Recognition of a Clostridiaceae DUF1508 protein by a nanobody

A binding site made of β-strands and their flanking loops poses a mixed chemical problem: its apolar side chains invite burial, while its polar groups give up water at a cost unless they find new partners. The target here is a DUF1508 domain-containing protein from Clostridiaceae, and the binder is a nanobody. Every structure and binding effect described is predicted by computation, not measured.

Target sequence: MAFFQVKLNPSGRFYFVFCHQEDFSMVSRSYADRAQLEESIVQLRKFSDLYEIIDRHPPAFYPCFLIHKECSGQVFFQAYGLKGDLIMTSMPFHTLAECQKAIAALKQRAKDSKVQDLT

Starting nanobody: EVQLVESGGGLVQPGGSLRLSCAASDYDDLFYYMGWYRQAPGKGREFVAAIYFFGITYYADSVKGRFTISRDNSKNTVYLQMNSLRAEDTAVYYCAADLVGADGKEYWGQGTQVTVSS

Numbering is sequential along each chain and follows no antibody scheme. All replacements are in the binder's recognition loops, CDR1 to CDR3, and each variant is built on and compared with the best design so far.

1. The complex formed with the binder bearing Y58L is predicted to be looser than the starting one. Tyr58 in CDR2 hydrogen-bonds to the target's Gln74 and lies against both it and Pro92. The variant has no reliable modelled pose; branched leucine may be a poor substitute for a flat ring here.

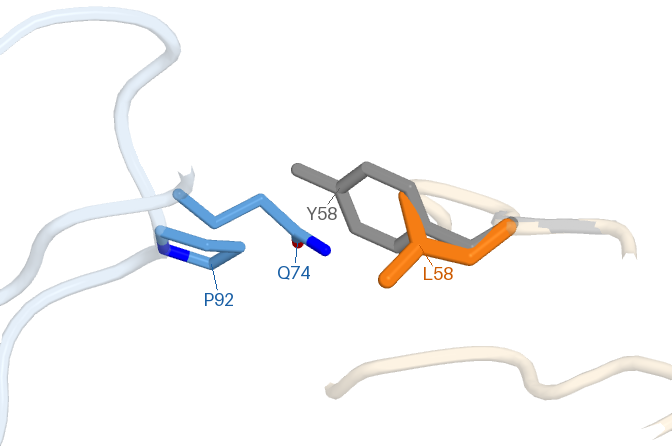
Y58L laid onto the earlier pose near Gln74 and Pro92, with the old side chain gray, the new one orange and target residues blue. Dashes in these pictures mark polar contacts in a single prediction; a bond that most other predictions lack is treated as absent in the text.

2. If L30F+I56V is engineered into the binder, the target is expected to find it a looser partner. Leu30 in CDR1 rests on the target's Asn9 and Tyr15, and Ile56 in CDR2 on Met91 and Pro92. One side chain grows and the other shrinks, but without a dependable pose neither can be singled out.

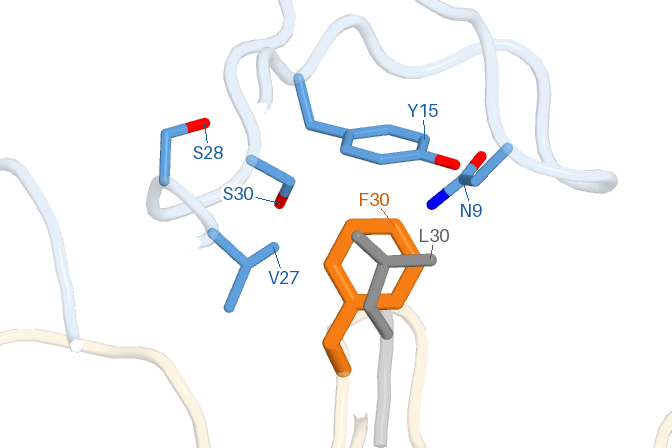
L30F near the target's Asn9, Tyr15 and Val27.

3. Introducing Y33R+G104M increases the predicted affinity. Neither original residue has a steady contact. Arg33 in CDR1 now forms a salt bridge with the target's Glu70, while Met104 in CDR3 grazes Phe76 and Gln78. The charge pair is a plausible cause, though it is not tested alone. Both replacements are carried forward.

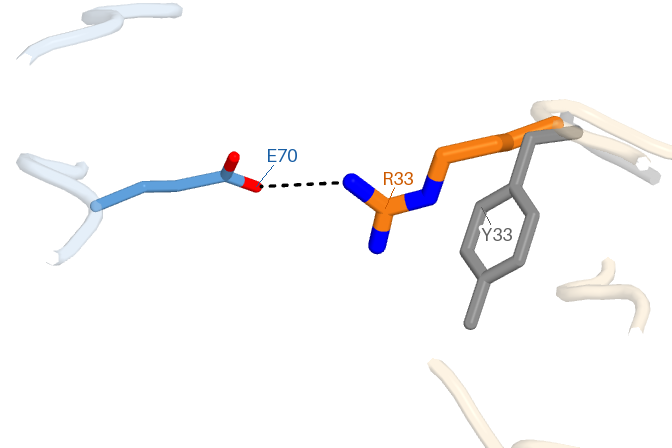
Y33R with the target's Glu70.

4. D28L makes predicted binding weaker. Asp28 in CDR1 lies against the target's Arg13, and its backbone hydrogen-bonds to Asn9, Ser11 and Arg13. Leu28 holds none of these contacts. Since even the backbone bonds go, aspartate may help to position the loop.

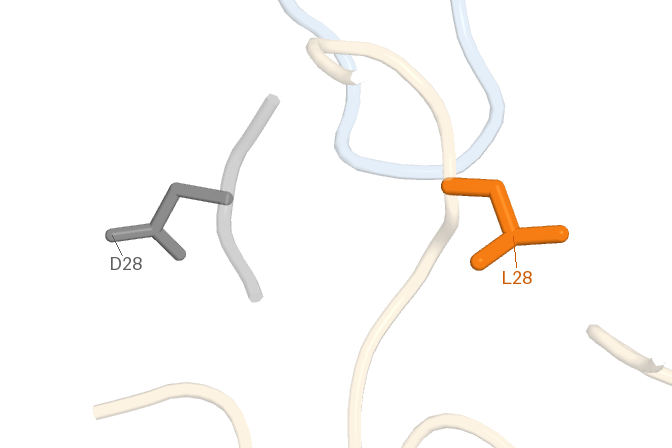
D28L, with the old binder laid onto the new pose and no target residue close enough to draw.

5. With Y52I+F53K+I56L, predicted binding comes out far weaker. In CDR2, Tyr52 hydrogen-bonds to the target's Gln74, Phe53 covers Tyr15, Val17, Phe24 and Val27, and Ile56 meets Met91 and Pro92. No credible pose emerges. Placing lysine's charge on an apolar patch is probably costly, but all three replacements could contribute.

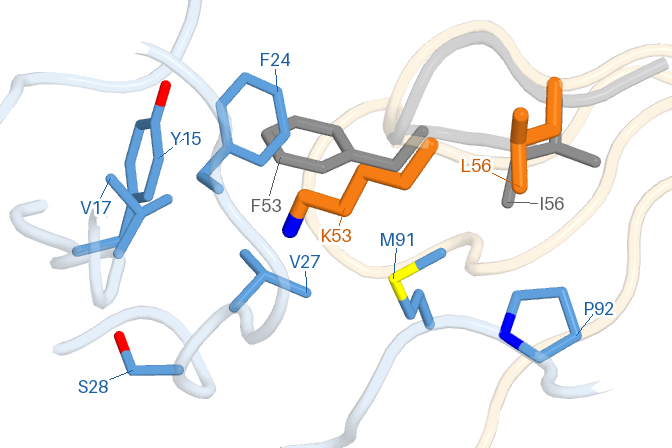
F53K and I56L laid onto the earlier pose near the target's Tyr15, Val27, Met91 and Pro92.

6. The complex bearing F54R+Y58L is likely to be much looser. Phe54 in CDR2 spans two target segments, Phe24 to Val27 and Ser90 to Pro92, while Tyr58 rests on Gln74. The binder cannot be placed with confidence. Arginine seems ill suited to this largely apolar site, although Y58L is already unfavorable alone.

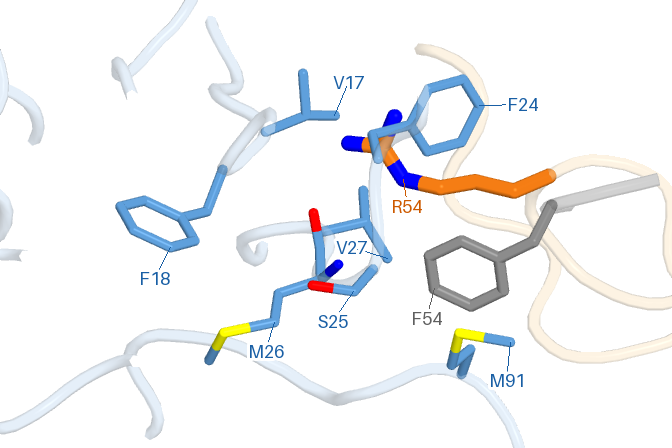
F54R laid onto the earlier pose near the target's Phe24, Met26, Val27 and Met91.

7. Given D28R+L30Y+A102P, the target is expected to find the binder a far looser partner. Asp28 and Leu30 normally sit by the target's Arg13 and Tyr15, respectively, and Ala102 in CDR3 just reaches Tyr80 and Leu86. The new pose is uncertain. Arg28 could repel Arg13 and proline could constrain CDR3, but these effects cannot be separated.

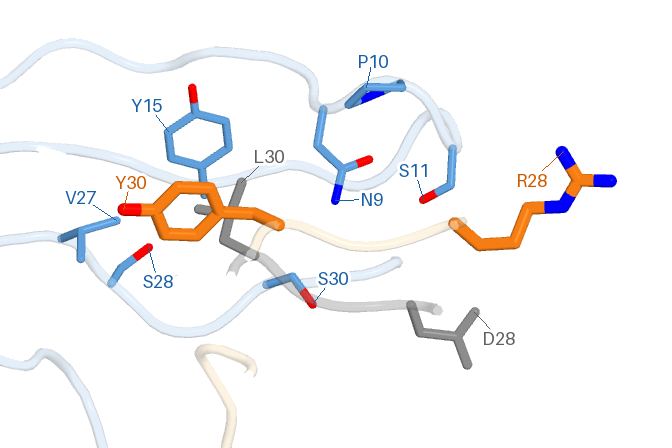
L30Y and D28R near the target's Asn9, Ser11 and Tyr15.

8. Introducing F54M sharply decreases the predicted affinity. No trustworthy pose survives the loss of the ring that lies across the target's Met26, Val27 and Met91. Methionine is also apolar, so this single replacement suggests that the site needs phenylalanine's broad, rigid shape as well as its hydrophobicity.

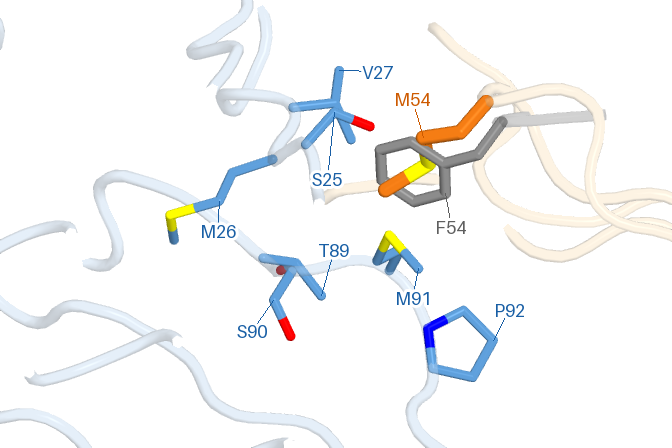
F54M near the target's Met26, Val27, Met91 and Pro92.

9. L30V+Y32W+Y58H makes little difference to predicted binding. Val30 keeps the target's Tyr15 and trades Asn9 for Val27. Trp32 in CDR1 preserves tyrosine's contact with Thr89 and hydrogen bond to the Ser90 backbone, and adds Phe76. His58 hydrogen-bonds to Gln74 and touches Pro92. The binder's Phe54 meanwhile loses the target's Ser90 and Pro92, so gains and losses may cancel. The variant is not retained.

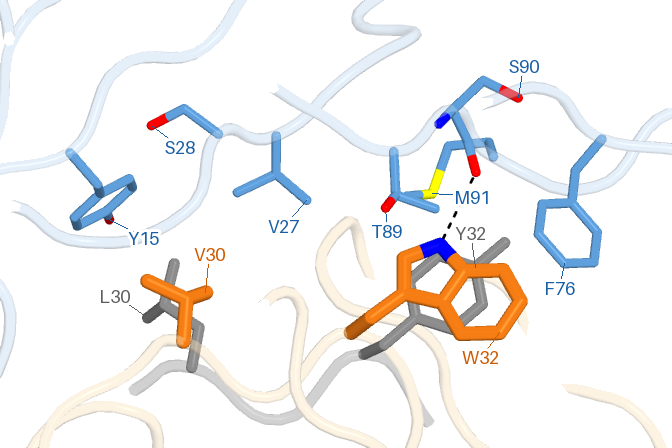
Y32W and L30V near the target's Tyr15, Val27, Phe76 and Ser90.

10. With Y32I+F54Y, computed binding comes out far weaker, and the pose is unresolved. Isoleucine cannot supply the side-chain hydrogen bond that Tyr32 makes to the target's Ser90 backbone. Tyr54 keeps a ring but brings a hydroxyl to the close-packed site around the target's Met26 and Val27. Either could be responsible.

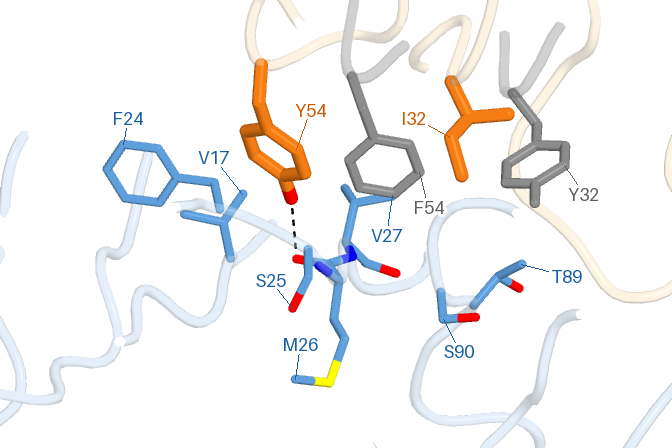
F54Y and Y32I near the target's Met26, Val27, Thr89 and Ser90.

11. The complex bearing D29Y+R33H+Y52F is predicted to be far looser. The original residues all make polar links to the target: Asp29 in CDR1 to Ser30, Arg33 to Glu70, and Tyr52 to Gln74. Histidine is short and mostly neutral, and phenylalanine lacks the hydroxyl. Disturbing these links together may explain why no convincing pose is found.

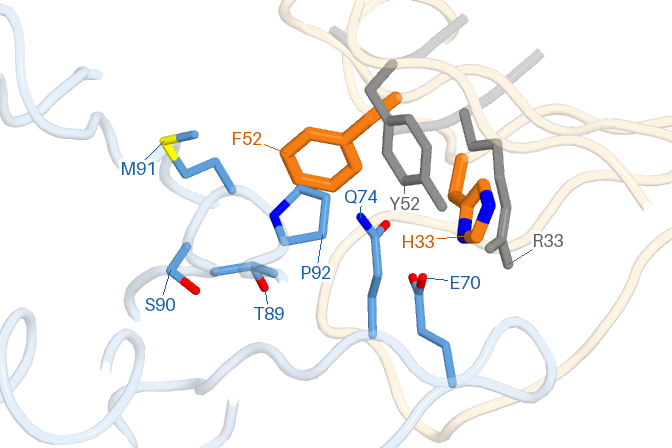
Y52F and R33H near the target's Glu70, Gln74 and Pro92.

12. If Y32F is engineered into the binder, the target is expected to find it a looser partner. Phe32 still meets the target's Thr89 and gains Phe76, but the hydrogen bond to the Ser90 backbone disappears. Only a hydroxyl has been removed, which suggests that extra packing does not repay the loss of a donor.

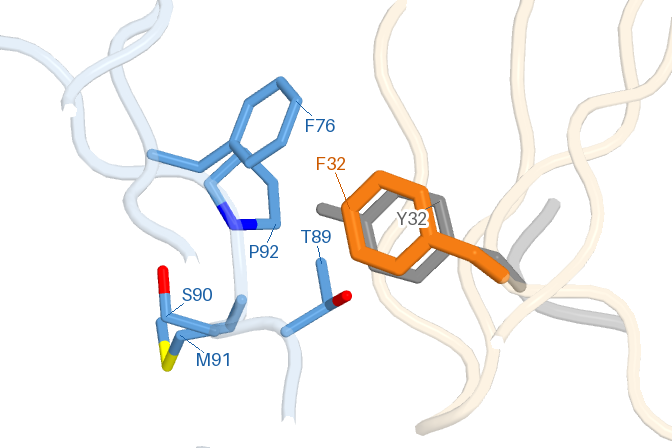
Y32F near the target's Phe76, Thr89 and Ser90.

13. Introducing L30Y+Y58L lowers the predicted affinity. Tyr30 keeps the target's Asn9 and Tyr15, and Leu58 keeps Gln74, but the binder's Asp28 and Asp29 lose hydrogen bonds to the target's Asn9 and Ser30, respectively. The larger ring may shift CDR1, though Y58L could account for the decline by itself.

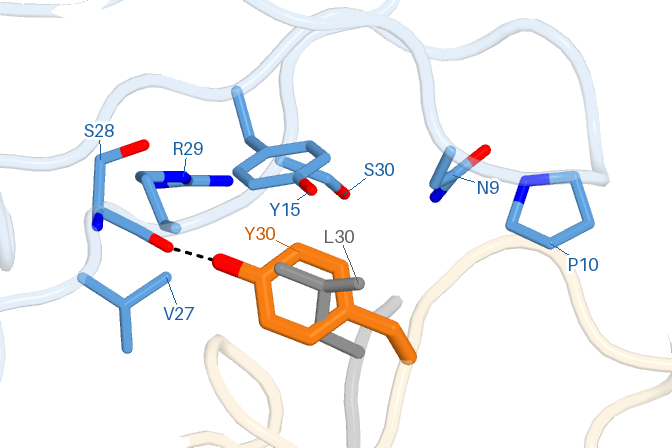
L30Y near the target's Asn9, Tyr15 and Ser30.

14. Y32W+I56N+D103T makes predicted binding stronger. Trp32 adds the target's Phe76 while keeping Thr89 and the bond to the Ser90 backbone, as suits a large ring with an NH donor. Asn56 keeps Pro92 but releases Met91. Thr103 in CDR3 brushes Gln78 and Leu86, where aspartate had no steady partner. All three are kept, but none earns individual credit, and Trp32 also appears in the neutral variant 9.

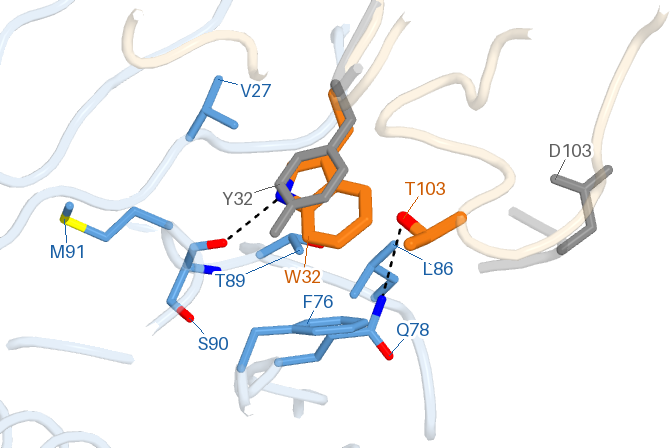
Y32W and D103T near the target's Phe76, Gln78, Leu86 and Ser90.

15. With Y58H, predicted binding comes out about equal to that of the best design so far. Histidine stays against the target's Gln74 but lacks tyrosine's hydrogen bond to it. Taken with the leucine result, this suggests that a flat ring matters more than the bond. Tyr58 stays in place.

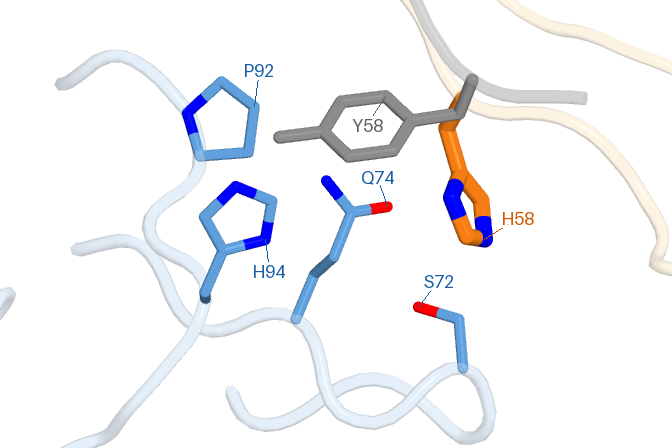
Y58H near the target's Gln74, Pro92 and His94.

16. The complex bearing A102Y is likely to be tighter. Ala102 has no lasting contact in the best design so far. Tyr102 lies against the target's Arg29 and Asp85, and forms a backbone-to-backbone hydrogen bond with Leu86. The ring probably adds contact area and steadies CDR3 for that pairing. This replacement is carried forward.

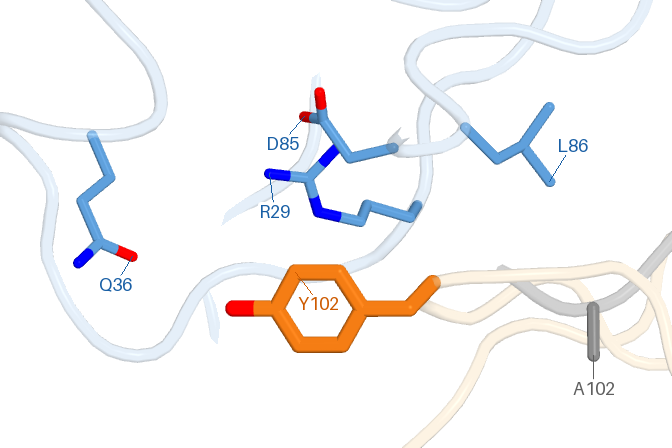
A102Y near the target's Arg29, Asp85 and Leu86, with the old binder laid onto the new pose.

17. Given F31I+Y58H, the target is expected to find the binder a tighter partner. Position 31 in CDR1 has no steady contact before or after. His58 remains against the target's Gln74 but gives up the hydrogen bond and the contact with His94. The contacts do not explain the gain. The earlier neutrality of Y58H hints at an indirect effect of Ile31, although the background has since changed. Both are kept.

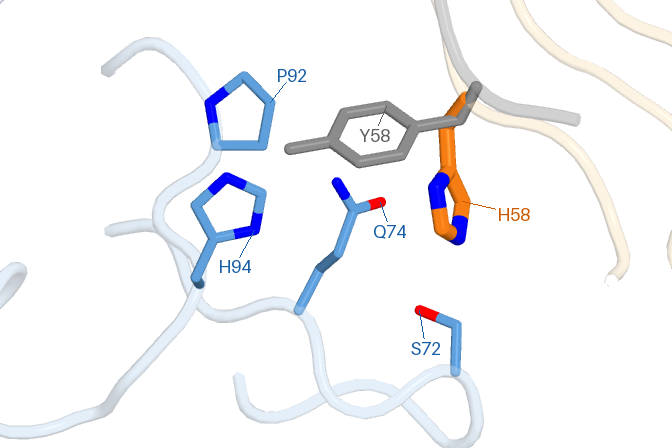
Y58H beside the target's Ser72, Gln74, Pro92 and His94.

18. Introducing Y102I+M104I decreases the predicted affinity. Tyr102 rests on the target's Asp85 and hydrogen-bonds to the backbones of Lys83 and Leu86, whereas Ile102 only skims Leu86. Ile104 exchanges methionine's packing on Phe76 for glancing contacts with Gln78, Leu86 and Thr89. Losing the tyrosine is a likely cause, but position 104 may share in it.

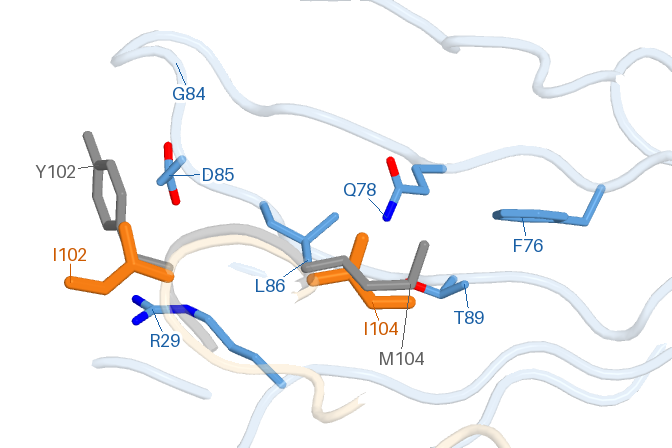
Y102I and M104I near the target's Phe76, Asp85, Leu86 and Thr89.

The best design overall is variant 17, which carries F31I+Y32W+Y33R+I56N+Y58H+A102Y+D103T+G104M. It is predicted to bind far better than the starting nanobody, with a confidently modelled interface.

Final nanobody: EVQLVESGGGLVQPGGSLRLSCAASDYDDLIWRMGWYRQAPGKGREFVAAIYFFGNTHYADSVKGRFTISRDNSKNTVYLQMNSLRAEDTAVYYCAADLVGYTMKEYWGQGTQVTVSS

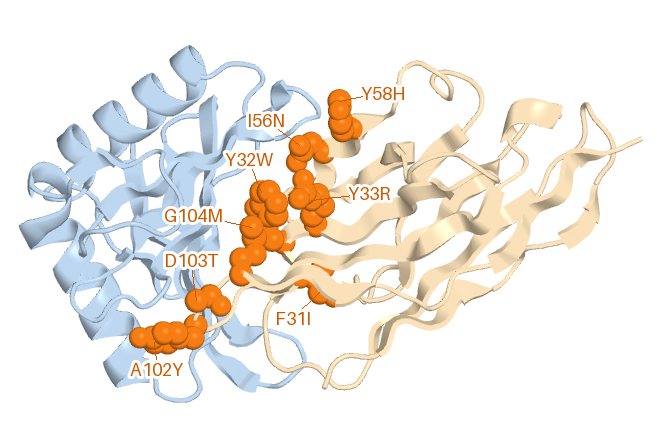
The final complex, with the target pale blue, the binder pale orange and side chains that differ from the start shown as orange spheres.

For this target, the predictions favor an aromatic core in CDR2. The binder's Phe54 covers the target's Ser25 to Val27, Ser90 and Met91, and Phe53 covers Tyr15 and Val27. Every variant altering either ring fares far worse, even with apolar methionine at 54. Alongside them, Tyr52 hydrogen-bonds to the target's Gln74, and position 58 suits a flat ring, tyrosine or histidine, better than leucine.

Around this core, the predictions favor side chains that pair packing with a polar link. Binder position 32 suits an aromatic donor to the target's Ser90 backbone, and position 102 a tyrosine along Lys83 to Leu86. Arg33 opposite the target's Glu70 and Met104 against Phe76 are also favored, though neither is tested alone. CDR1 fares best with Asp28 retained and a modest aliphatic residue at 30. The changes to avoid are charges in the apolar core, bulky rings at 30, and loss of the donor at 32.